Q: The target is a toxin from Gammaproteobacteria: MSVTPFIRPLARQDMLDIWQYTCDKWGRRQADRYLRELAEKLSVLAGMPELGRAADYIFSGLRVYHFRHHIVLYQITATHIDIIRVLHERMDVTQHPLS

The starting antibody Fv, numbered sequentially along each chain, is: VH: EVQLVQSGAEVKKPGSSVKVSCKASGGVFSDAEYSWVRQAPGQGLEWMGGISLLFDTLNYAQKFQGRVTITADESTSTAYMELSSLRSEDTAVYYCARLDLMELDHDDYSWGQGTLVTVSS VL: NFMLTQPHSVSESPGKTVTISCTRSSGNIVLNSFYWYQQRPGSAPTTVIYRDNNRPSGVPDRFSGSIDSSSNSASLTISGLKTEDEADYYCQSYDSSPSTDVFGGGTKLTVL

Predicted structure:
């Protein structure tokens, strides 16, 4: 299993949006720290894919990992994990595309 | 650490309104959601509604829809809850609670000291 | 909307361990974080667990939180019980559709 997660386009945009509004509110240093810590956790998750919780009721094979105020939506493949979305925990998952 | 200081106790007549204030200090006011939770004598905690300054959202519990108004004033770092058409069963301690939606390392949930509102004829 | 169900009361002796459950009635527990509050008589609630299993500064490490997805529940565990732990305990979570905070009914902990 690869320790490098695949970041899907919507998830990459989610992470850029998190960086941007964190930067706007708390400055660049805080935004960089948040994204660095998130990226480190995504790598840990890729090495230990069962750390997240199963969420098959949303989409078969979907898993959820909680990181601070965000949830990481991902799938486990034969060779790696796919990071589908990174949403704030207050967001309604059903209102956001998964693809 | 964030501190929430609420306005003082009030005695009100049925049919009137009450407005409770909650002043926040020690955090970024706009990073948070401010919720109002009440507790009648001998009862549990009951969520009334909340305002998220980060997401610009305002939500009320269905039970209070039409009677409760929640607002915030960024210039004074103060959240407000106004409950109208008061009844005797609205006698309770009213709490504000702050959830920091951007806190990274520490407790992100704080409670005010509570405000007793007594509704009597 | 869902409900959070807690036992009405629990009791245990000093030095022992107690677990307070918080069961979500509908929908799956996995998307929303759980919080636990302690309330002593005449006082405002204070947070003892945030985001499932984190302790605020000043809360002893004998307080712990956990999630059990198979039973759709959260739990607060207090080990090494002290008489000062006697209080009401509330769980809370968030419902995103519609956006509401949901509180459990509360559990009175008695330390005998």
């Amino acid at each position: 299993m690869s320790v490098t997660p695949f970041i899907r386009p919507l998830a990459r945009q989610d992470m850029l949006d998190i960086w941007q509004y964190t930067c706007d509110k708390w400055g660049r240093r805080q935004a960089d720290r948040y994204l660095r810590e998130l990226a480190e956790k995504l790598s840990v998750l890729a090495g230990m894919p069962e750390l997240g919780r199963a969420a098959d009721y949303i989409f078969s094979g979907l898993r959820v990992y909680h990181f601070r105020h965000h949830i990481v939506l991902y799938q486990i493949t034969a060779t790696h994990i796919d990071i589908i979305r990174v949403l704030h925990e207050r967001m309604d998952v059903t209102q956001h595309p998964l693809s | 650490e964030v501190q929430l200081v609420q306005s003082g106790a009030e005695v009100k007549k049925p049919g009137s309104s009450v407005k409770v204030s909650c002043k926040a200090s020690g955090g970024v006011f706009s990073d948070a959601e401010y919720s109002w939770v009440r507790q009648a004598p001998g009862q549990g905690l009951e969520w009334m509604g909340g305002i998220s300054l980060l997401f610009d959202t305002l939500n009320y519990a269905q039970k209070f829809q039409g009677r409760v108004t929640i607002t915030a004033d960024e210039s004074t770092s103060t959240a407000y809850m106004e409950l109208s058409s008061l009844r005797s069963e609205d006698t309770a301690v009213y709490y504000c609670a702050r959830l920091d939606l951007m806190e990274l390392d520490h407790d992100d949930y704080s409670w005010g000291q509570g405000t007793l509102v007594t509704v009597s004829s | 909307n869902f409900m959070l169900t807690q036992p009405h009361s629990v009791s245990e002796s000093p030095g022992k361990t107690v677990t307070i459950s918080c069961t979500r009635s509908s929908g799956n527990i996995v998307l929303n974080s759980f919080y636990w509050y302690q309330q002593r008589p005449g006082s405002a609630p204070t947070t003892v667990i945030y985001r499932d299993n984190n302790r605020p500064s000043g809360v002893p490490d004998r307080f712990s939180g956990s999630i059990d997805s198979s039973s759709n529940s959260a739990s607060l565990t207090i080990s090494g019980l002290k008489t000062e732990d006697e209080a009401d305990y509330y769980c809370q979570s968030y419902d995103s559709s519609p956006s509401t905070d949901v509180f459990g009914g509360g559990t009175k902990l008695t330390v005998l």

A: All structures and binding outcomes here come from computed predictions rather than measurements.

Q: The first mutant changes VH Phe55 to His and VH Glu103 to Ser. The phenylalanine rests against target His88, and the glutamate grazes target His69. Is this predicted to strengthen or weaken binding?

A: Neither; predicted binding stays about the same, so the parent sequence is kept. The histidine still meets target His88, the serine has no lasting contact, and VH Met102 loses target Thr22. Either ring seems to serve at VH 55, and the glutamate's charge appears dispensable.

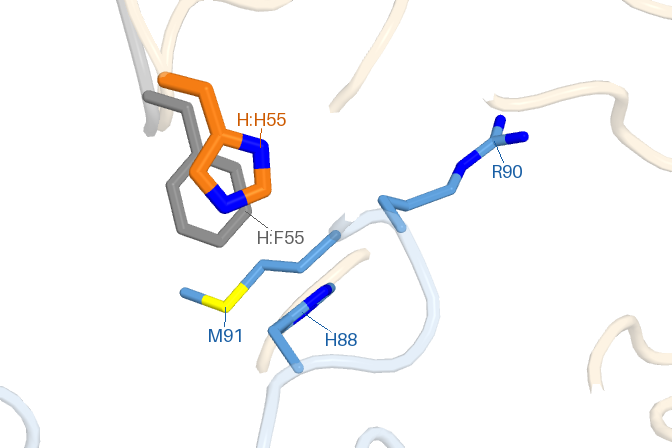
VH Phe55 to His beside target His88, Arg90 and Met91, with the old side chain gray, the new one orange and target residues blue. Only one of the repeated predictions is pictured each time, with dashes for its possible hydrogen bonds; the text follows the consensus of the predictions, so the two can differ.

Q: VH Asp100 has a backbone hydrogen bond with target His69, and VL Asp52 forms a salt bridge with target Arg53. Is VH Asp100 to His with VL Asp52 to Ala likely to make the binder stickier?

A: No, likely far less sticky, and both are dropped. No reliable binding arrangement emerges. Removing the arginine's acidic partner is a plausible cause, though the histidine could also be responsible.

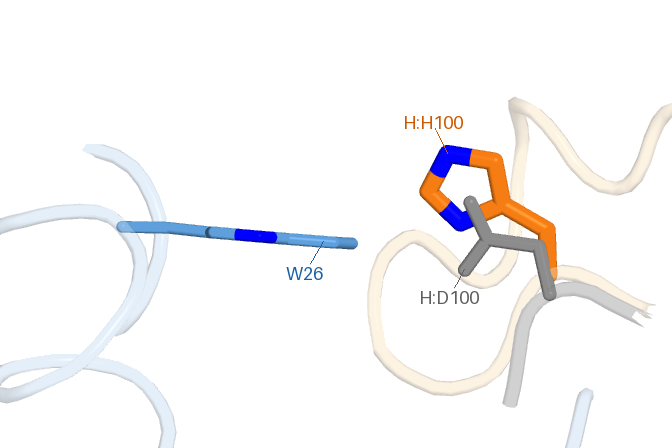
VH Asp100 to His, overlaid on the parent's pose near target Trp26.

Q: VL Leu31 nestles among target Ile58, Val64 and Val93, while VL Asp101 pairs with target Arg90. If we swap VL Leu31 to Trp and VL Asp101 to Tyr, does the binder hold on any differently?

A: Yes, it is predicted to lose much of its hold, so the parent sequence stays. The mutant's placement is uncertain. Tryptophan may overfill the hydrophobic patch, and tyrosine cannot form the salt bridge, but their effects cannot be separated.

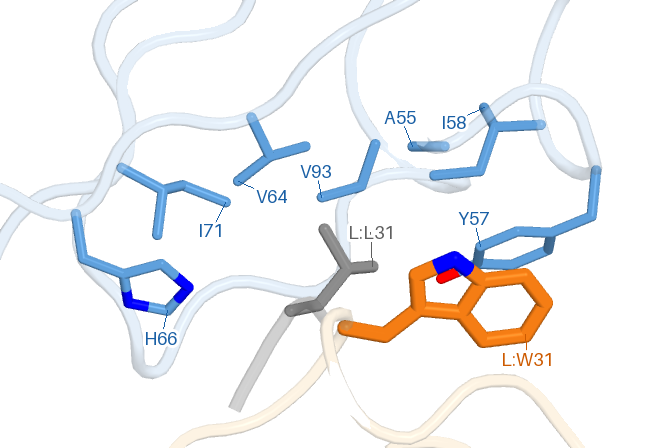
VL Leu31 to Trp, overlaid on the parent's pose among target Ile58, Val64 and Val93.

Q: VL Val30 lies against target Arg53 and Tyr57, with a backbone hydrogen bond to target His66. Does VL Val30 to Gln impair binding?

A: Yes, predicted binding is impaired, and valine stays. The new contacts cannot be assigned with confidence. Perhaps a longer side chain fits poorly where compact valine sits close to the target.

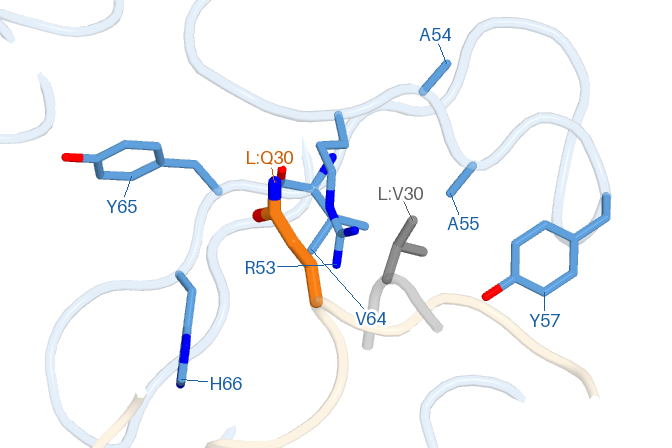
VL Val30 to Gln near target Arg53, Tyr57 and His66.

Q: VH Asp105, in CDR-H3, only brushes target Arg33 and Arg68. Is VH Asp105 to Glu predicted to strengthen or weaken binding?

A: It is predicted to weaken it, so aspartate remains. No dependable complex emerges. Glutamate keeps the charge and adds only a methylene, and the faint original contacts do not explain the loss.

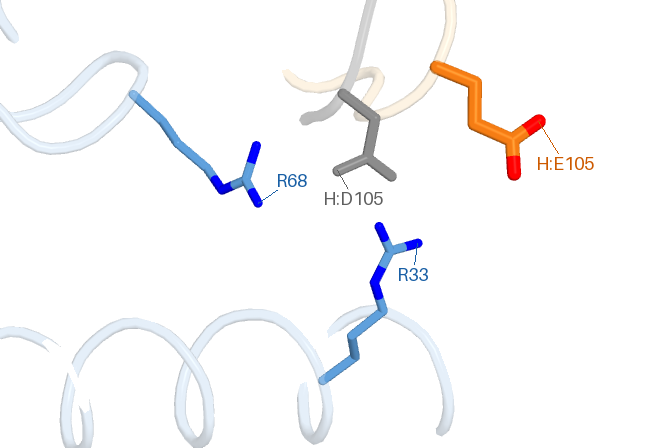
VH Asp105 to Glu, overlaid on the parent's pose near target Arg33 and Arg68.

Q: In the same loop, VH Met102 presses against target Tyr21 and Thr22. Is VH Met102 to Phe likely to make the binder stickier?

A: Yes, likely stickier, and this becomes the parent sequence. Phenylalanine keeps those contacts and reaches target Trp26 and His70. VH Ser30 and VH Asp31 gain hydrogen bonds to target Lys25 and Tyr21, respectively, and VH Leu101 meets target Arg90. A rigid ring probably fills this aromatic neighborhood better than flexible methionine.

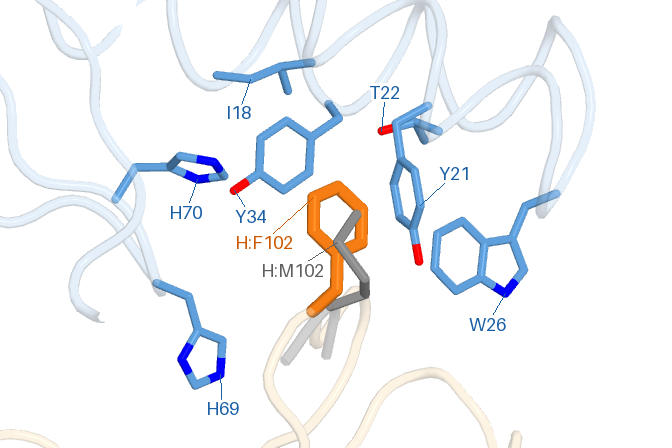
VH Met102 to Phe among target Tyr21, Thr22, Trp26 and His70.

Q: VL Val30 contacts target Arg53, Tyr57 and His66, and VL Tyr94 leans on target Arg90. With VL Val30 to Ile and VL Tyr94 to Phe, does the binder hold on any differently?

A: Yes, its predicted hold is far weaker, and neither is kept. The bound arrangement is unresolved. Isoleucine, like glutamine, may be too large at VL 30, or the tyrosine's hydroxyl may matter.

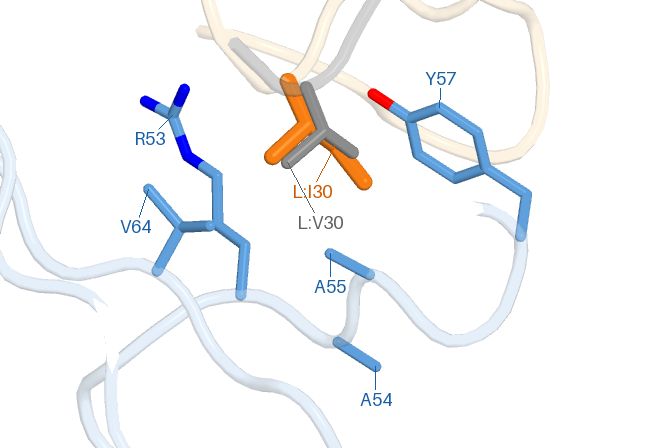
VL Val30 to Ile near target Arg53, Tyr57 and Val64.

Q: VH Asp31 hydrogen-bonds to target Tyr21 and rests on target Trp26, while VL Ser96 touches target Asp92. Does VH Asp31 to Ser with VL Ser96 to Ala impair binding?

A: No, it improves predicted binding, and both carry forward. The new residues keep the same packing partners, although the hydrogen bond goes. VH Phe102 trades target Thr22 for His88, and VH Leu104 gains target Arg33. CDR-H3 may be settling more favorably, but neither substitution can be credited alone.

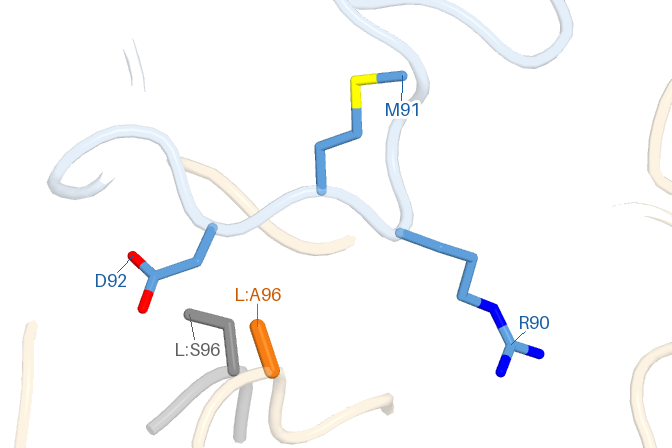
VL Ser96 to Ala beside target Arg90, Met91 and Asp92.

Q: VH Leu54, in CDR-H2, now has no persistent target contact. Is VH Leu54 to Ala predicted to strengthen or weaken binding?

A: It is predicted to strengthen it, and joins the parent sequence. The alanine makes a backbone hydrogen bond with target Tyr21. Target His69 gains a backbone hydrogen bond with VH Glu103 and contact with VH Asp108. Trimming an idle side chain may let the loop approach more closely.

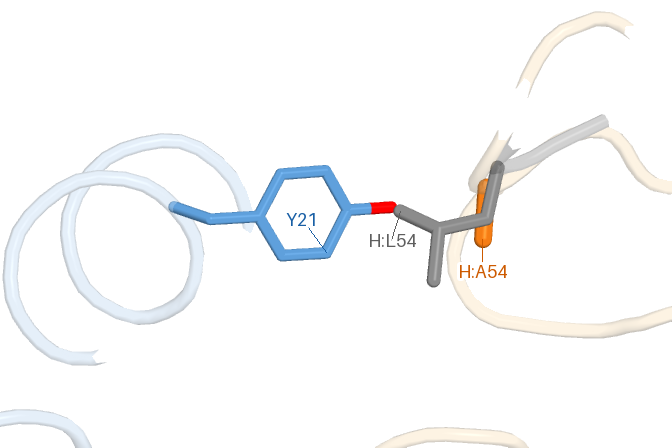
VH Leu54 to Ala beside target Tyr21.

Q: Its neighbor, VH Phe55, still rests against target His88. Is VH Phe55 to Met likely to make the binder stickier?

A: No, likely unchanged, so phenylalanine stays. Methionine touches target His88 and Met91, while VH Asp108 loses its packing against target His69. Together with the earlier histidine, this suggests a tolerant position that needs no ring.

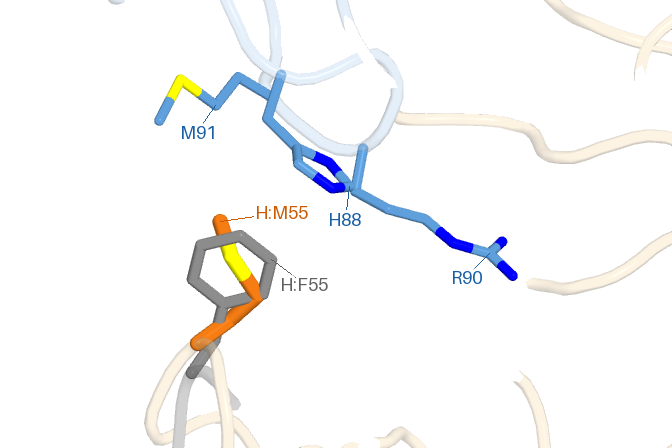
VH Phe55 to Met near target His88, Arg90 and Met91.

Q: VH Glu103 has its backbone hydrogen bond with target His69, whereas VH Asp107 has no stable target partner. If we swap VH Glu103 to Asp and VH Asp107 to Glu, does the hold change?

A: Yes, the binder is predicted to hold on better, and both enter the parent sequence. VH Asp103 keeps the bond and meets target Trp26. VH Glu107 forms a salt bridge with target Arg68 and touches target His69, which VH Asp108 no longer packs against. VH Ser31 and VH Tyr109 gain hydrogen bonds to target Trp26 and Arg90, respectively.

A close approach of positive charges between VL Arg51 and target Arg68 also disappears. Glutamate's extra reach may help balance this basic patch, though the gain belongs to the pair.

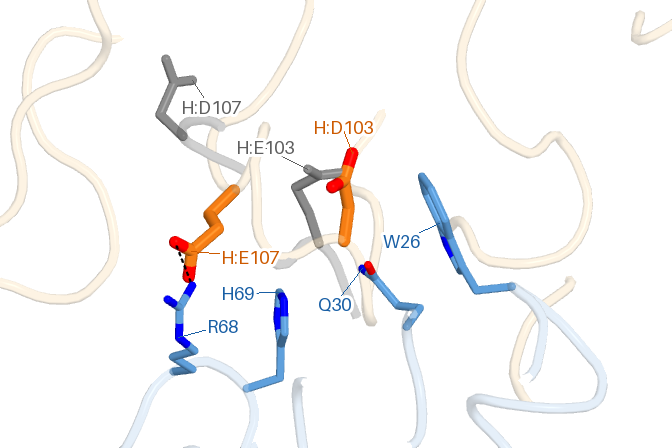
VH Glu103 to Asp and VH Asp107 to Glu near target Trp26, Arg68 and His69.

Q: VH Leu99 skims target Arg90, and VH Phe102 sits against target Tyr21 and His88. Does VH Leu99 to Tyr with VH Phe102 to Tyr impair binding?

A: Yes, predicted binding is impaired, and both are discarded. VH Tyr99 hydrogen-bonds to target Glu89 and lies against Arg90, while VH Tyr102 adds target His70. However, VH Ser31 and VH Leu101 lose hydrogen bonds to target Trp26 and His69, respectively, and VH Asp100 leaves that tryptophan. Added bulk at either position may displace useful neighbors.

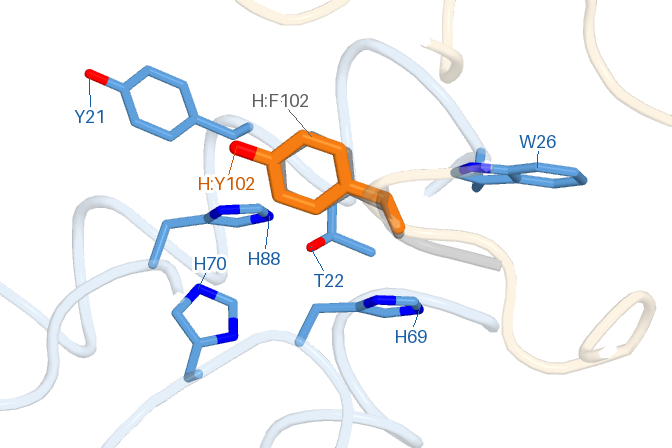
VH Phe102 to Tyr among target Tyr21, Trp26, His70 and His88.

Q: VH Ser52 makes no regular target contact, and VL Asn32 only grazes target His66 and Glu89. Is VH Ser52 to Asn with VL Asn32 to Ser predicted to strengthen or weaken binding?

A: Neither; predicted binding is about the same, and the parent sequence stands. Both new residues make only glancing contacts. Gains elsewhere, including VH Phe55 against target Met91, may offset losses such as the salt bridge from VL Asp101 to target Arg90.

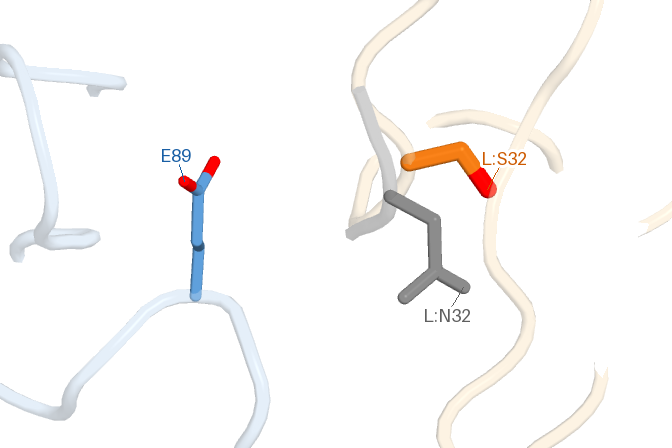
VL Asn32 to Ser beside target Glu89.

Q: VH Leu58 has no consistent target partner, while VL Asn28 lies against target Tyr57. Is VH Leu58 to Ile with VL Asn28 to Tyr likely to make the binder stickier?

A: No, likely unchanged, and neither is adopted. The isoleucine remains unengaged, and the tyrosine meets target Tyr57, as does VL Val30. VL Asp101 again loses its salt bridge, which may cancel any benefit from the larger ring.

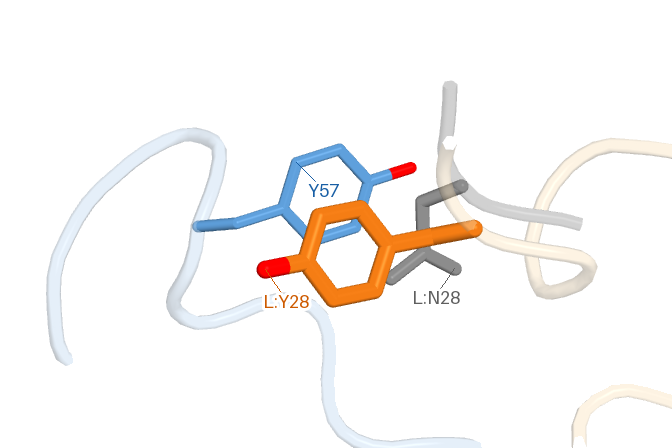
VL Asn28 to Tyr beside target Tyr57.

Q: VH Leu101 contacts target His88 and Arg90, with backbone hydrogen bonds to target His69 and His88. VH Asp103 touches target Trp26 and bonds to His69. With VH Leu101 to Ala and VH Asp103 to Lys, does the binder hold on any differently?

A: Yes, its predicted hold falls sharply, so the parent sequence is retained. The mutant cannot be placed reliably. Alanine may sacrifice central packing, and lysine may be repelled by this arginine-rich surface; either could account for the loss.

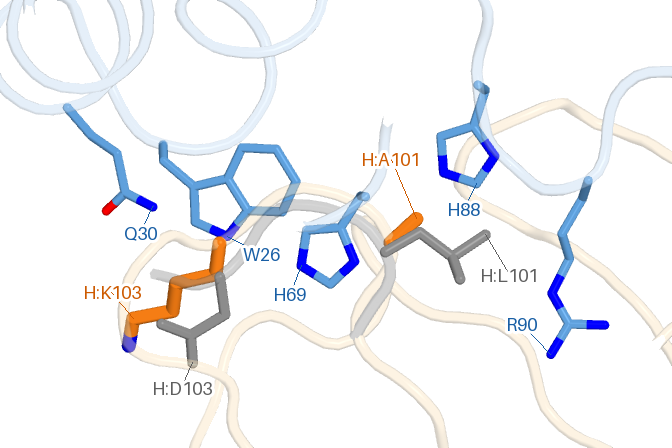
VH Leu101 to Ala and VH Asp103 to Lys near target Trp26, His69, His88 and Arg90.

Q: Which design comes out best overall?

A: The one combining VH Asp31 to Ser, Leu54 to Ala, Met102 to Phe, Glu103 to Asp and Asp107 to Glu with VL Ser96 to Ala. Its interface is modelled with confidence, and its predicted binding is far better than the starting design's.

Its sequence is: VH: EVQLVQSGAEVKKPGSSVKVSCKASGGVFSSAEYSWVRQAPGQGLEWMGGISLAFDTLNYAQKFQGRVTITADESTSTAYMELSSLRSEDTAVYYCARLDLFDLDHEDYSWGQGTLVTVSS VL: NFMLTQPHSVSESPGKTVTISCTRSSGNIVLNSFYWYQQRPGSAPTTVIYRDNNRPSGVPDRFSGSIDSSSNSASLTISGLKTEDEADYYCQSYDASPSTDVFGGGTKLTVL

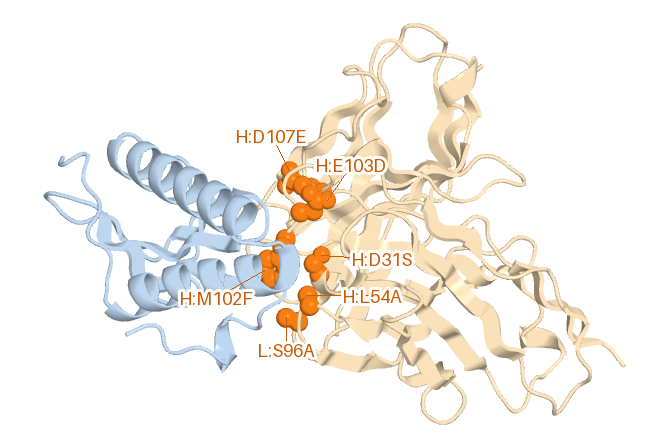
The final complex, with the target pale blue, the binder pale orange and side chains that differ from the start as orange spheres.

Q: What does this target want from a binder?

A: The predictions favor a CDR-H3 with a hydrophobic center: VH Phe102 against target Tyr21 and His88, flanked by VH Leu101 and VH Leu104, which combine packing with backbone hydrogen bonds. Phenylalanine at VH 102 and small alanine at VH 54 have the clearest support, since each helps alone.

Around that center, they favor acids facing the target's arginines: VH Asp105 for Arg33, VH Glu107 for Arg68, VL Asp52 for Arg53, and VH Glu33 and VL Asp101 for Arg90. Modestly sized VL Val30 and VL Leu31 cover the patch around target Val64, and VL Tyr94 offers target Arg90 both a ring and a hydrogen bond. VH 55 appears more forgiving.

The predictions argue against lengthening VL 30 or VH 105. Paired substitutions also suggest, less certainly, avoiding the removal of salt-bridging acids, extra bulk at VL 31, tyrosines at VH 99 and 102, a smaller residue at VH 101, and positive charge at VH 103.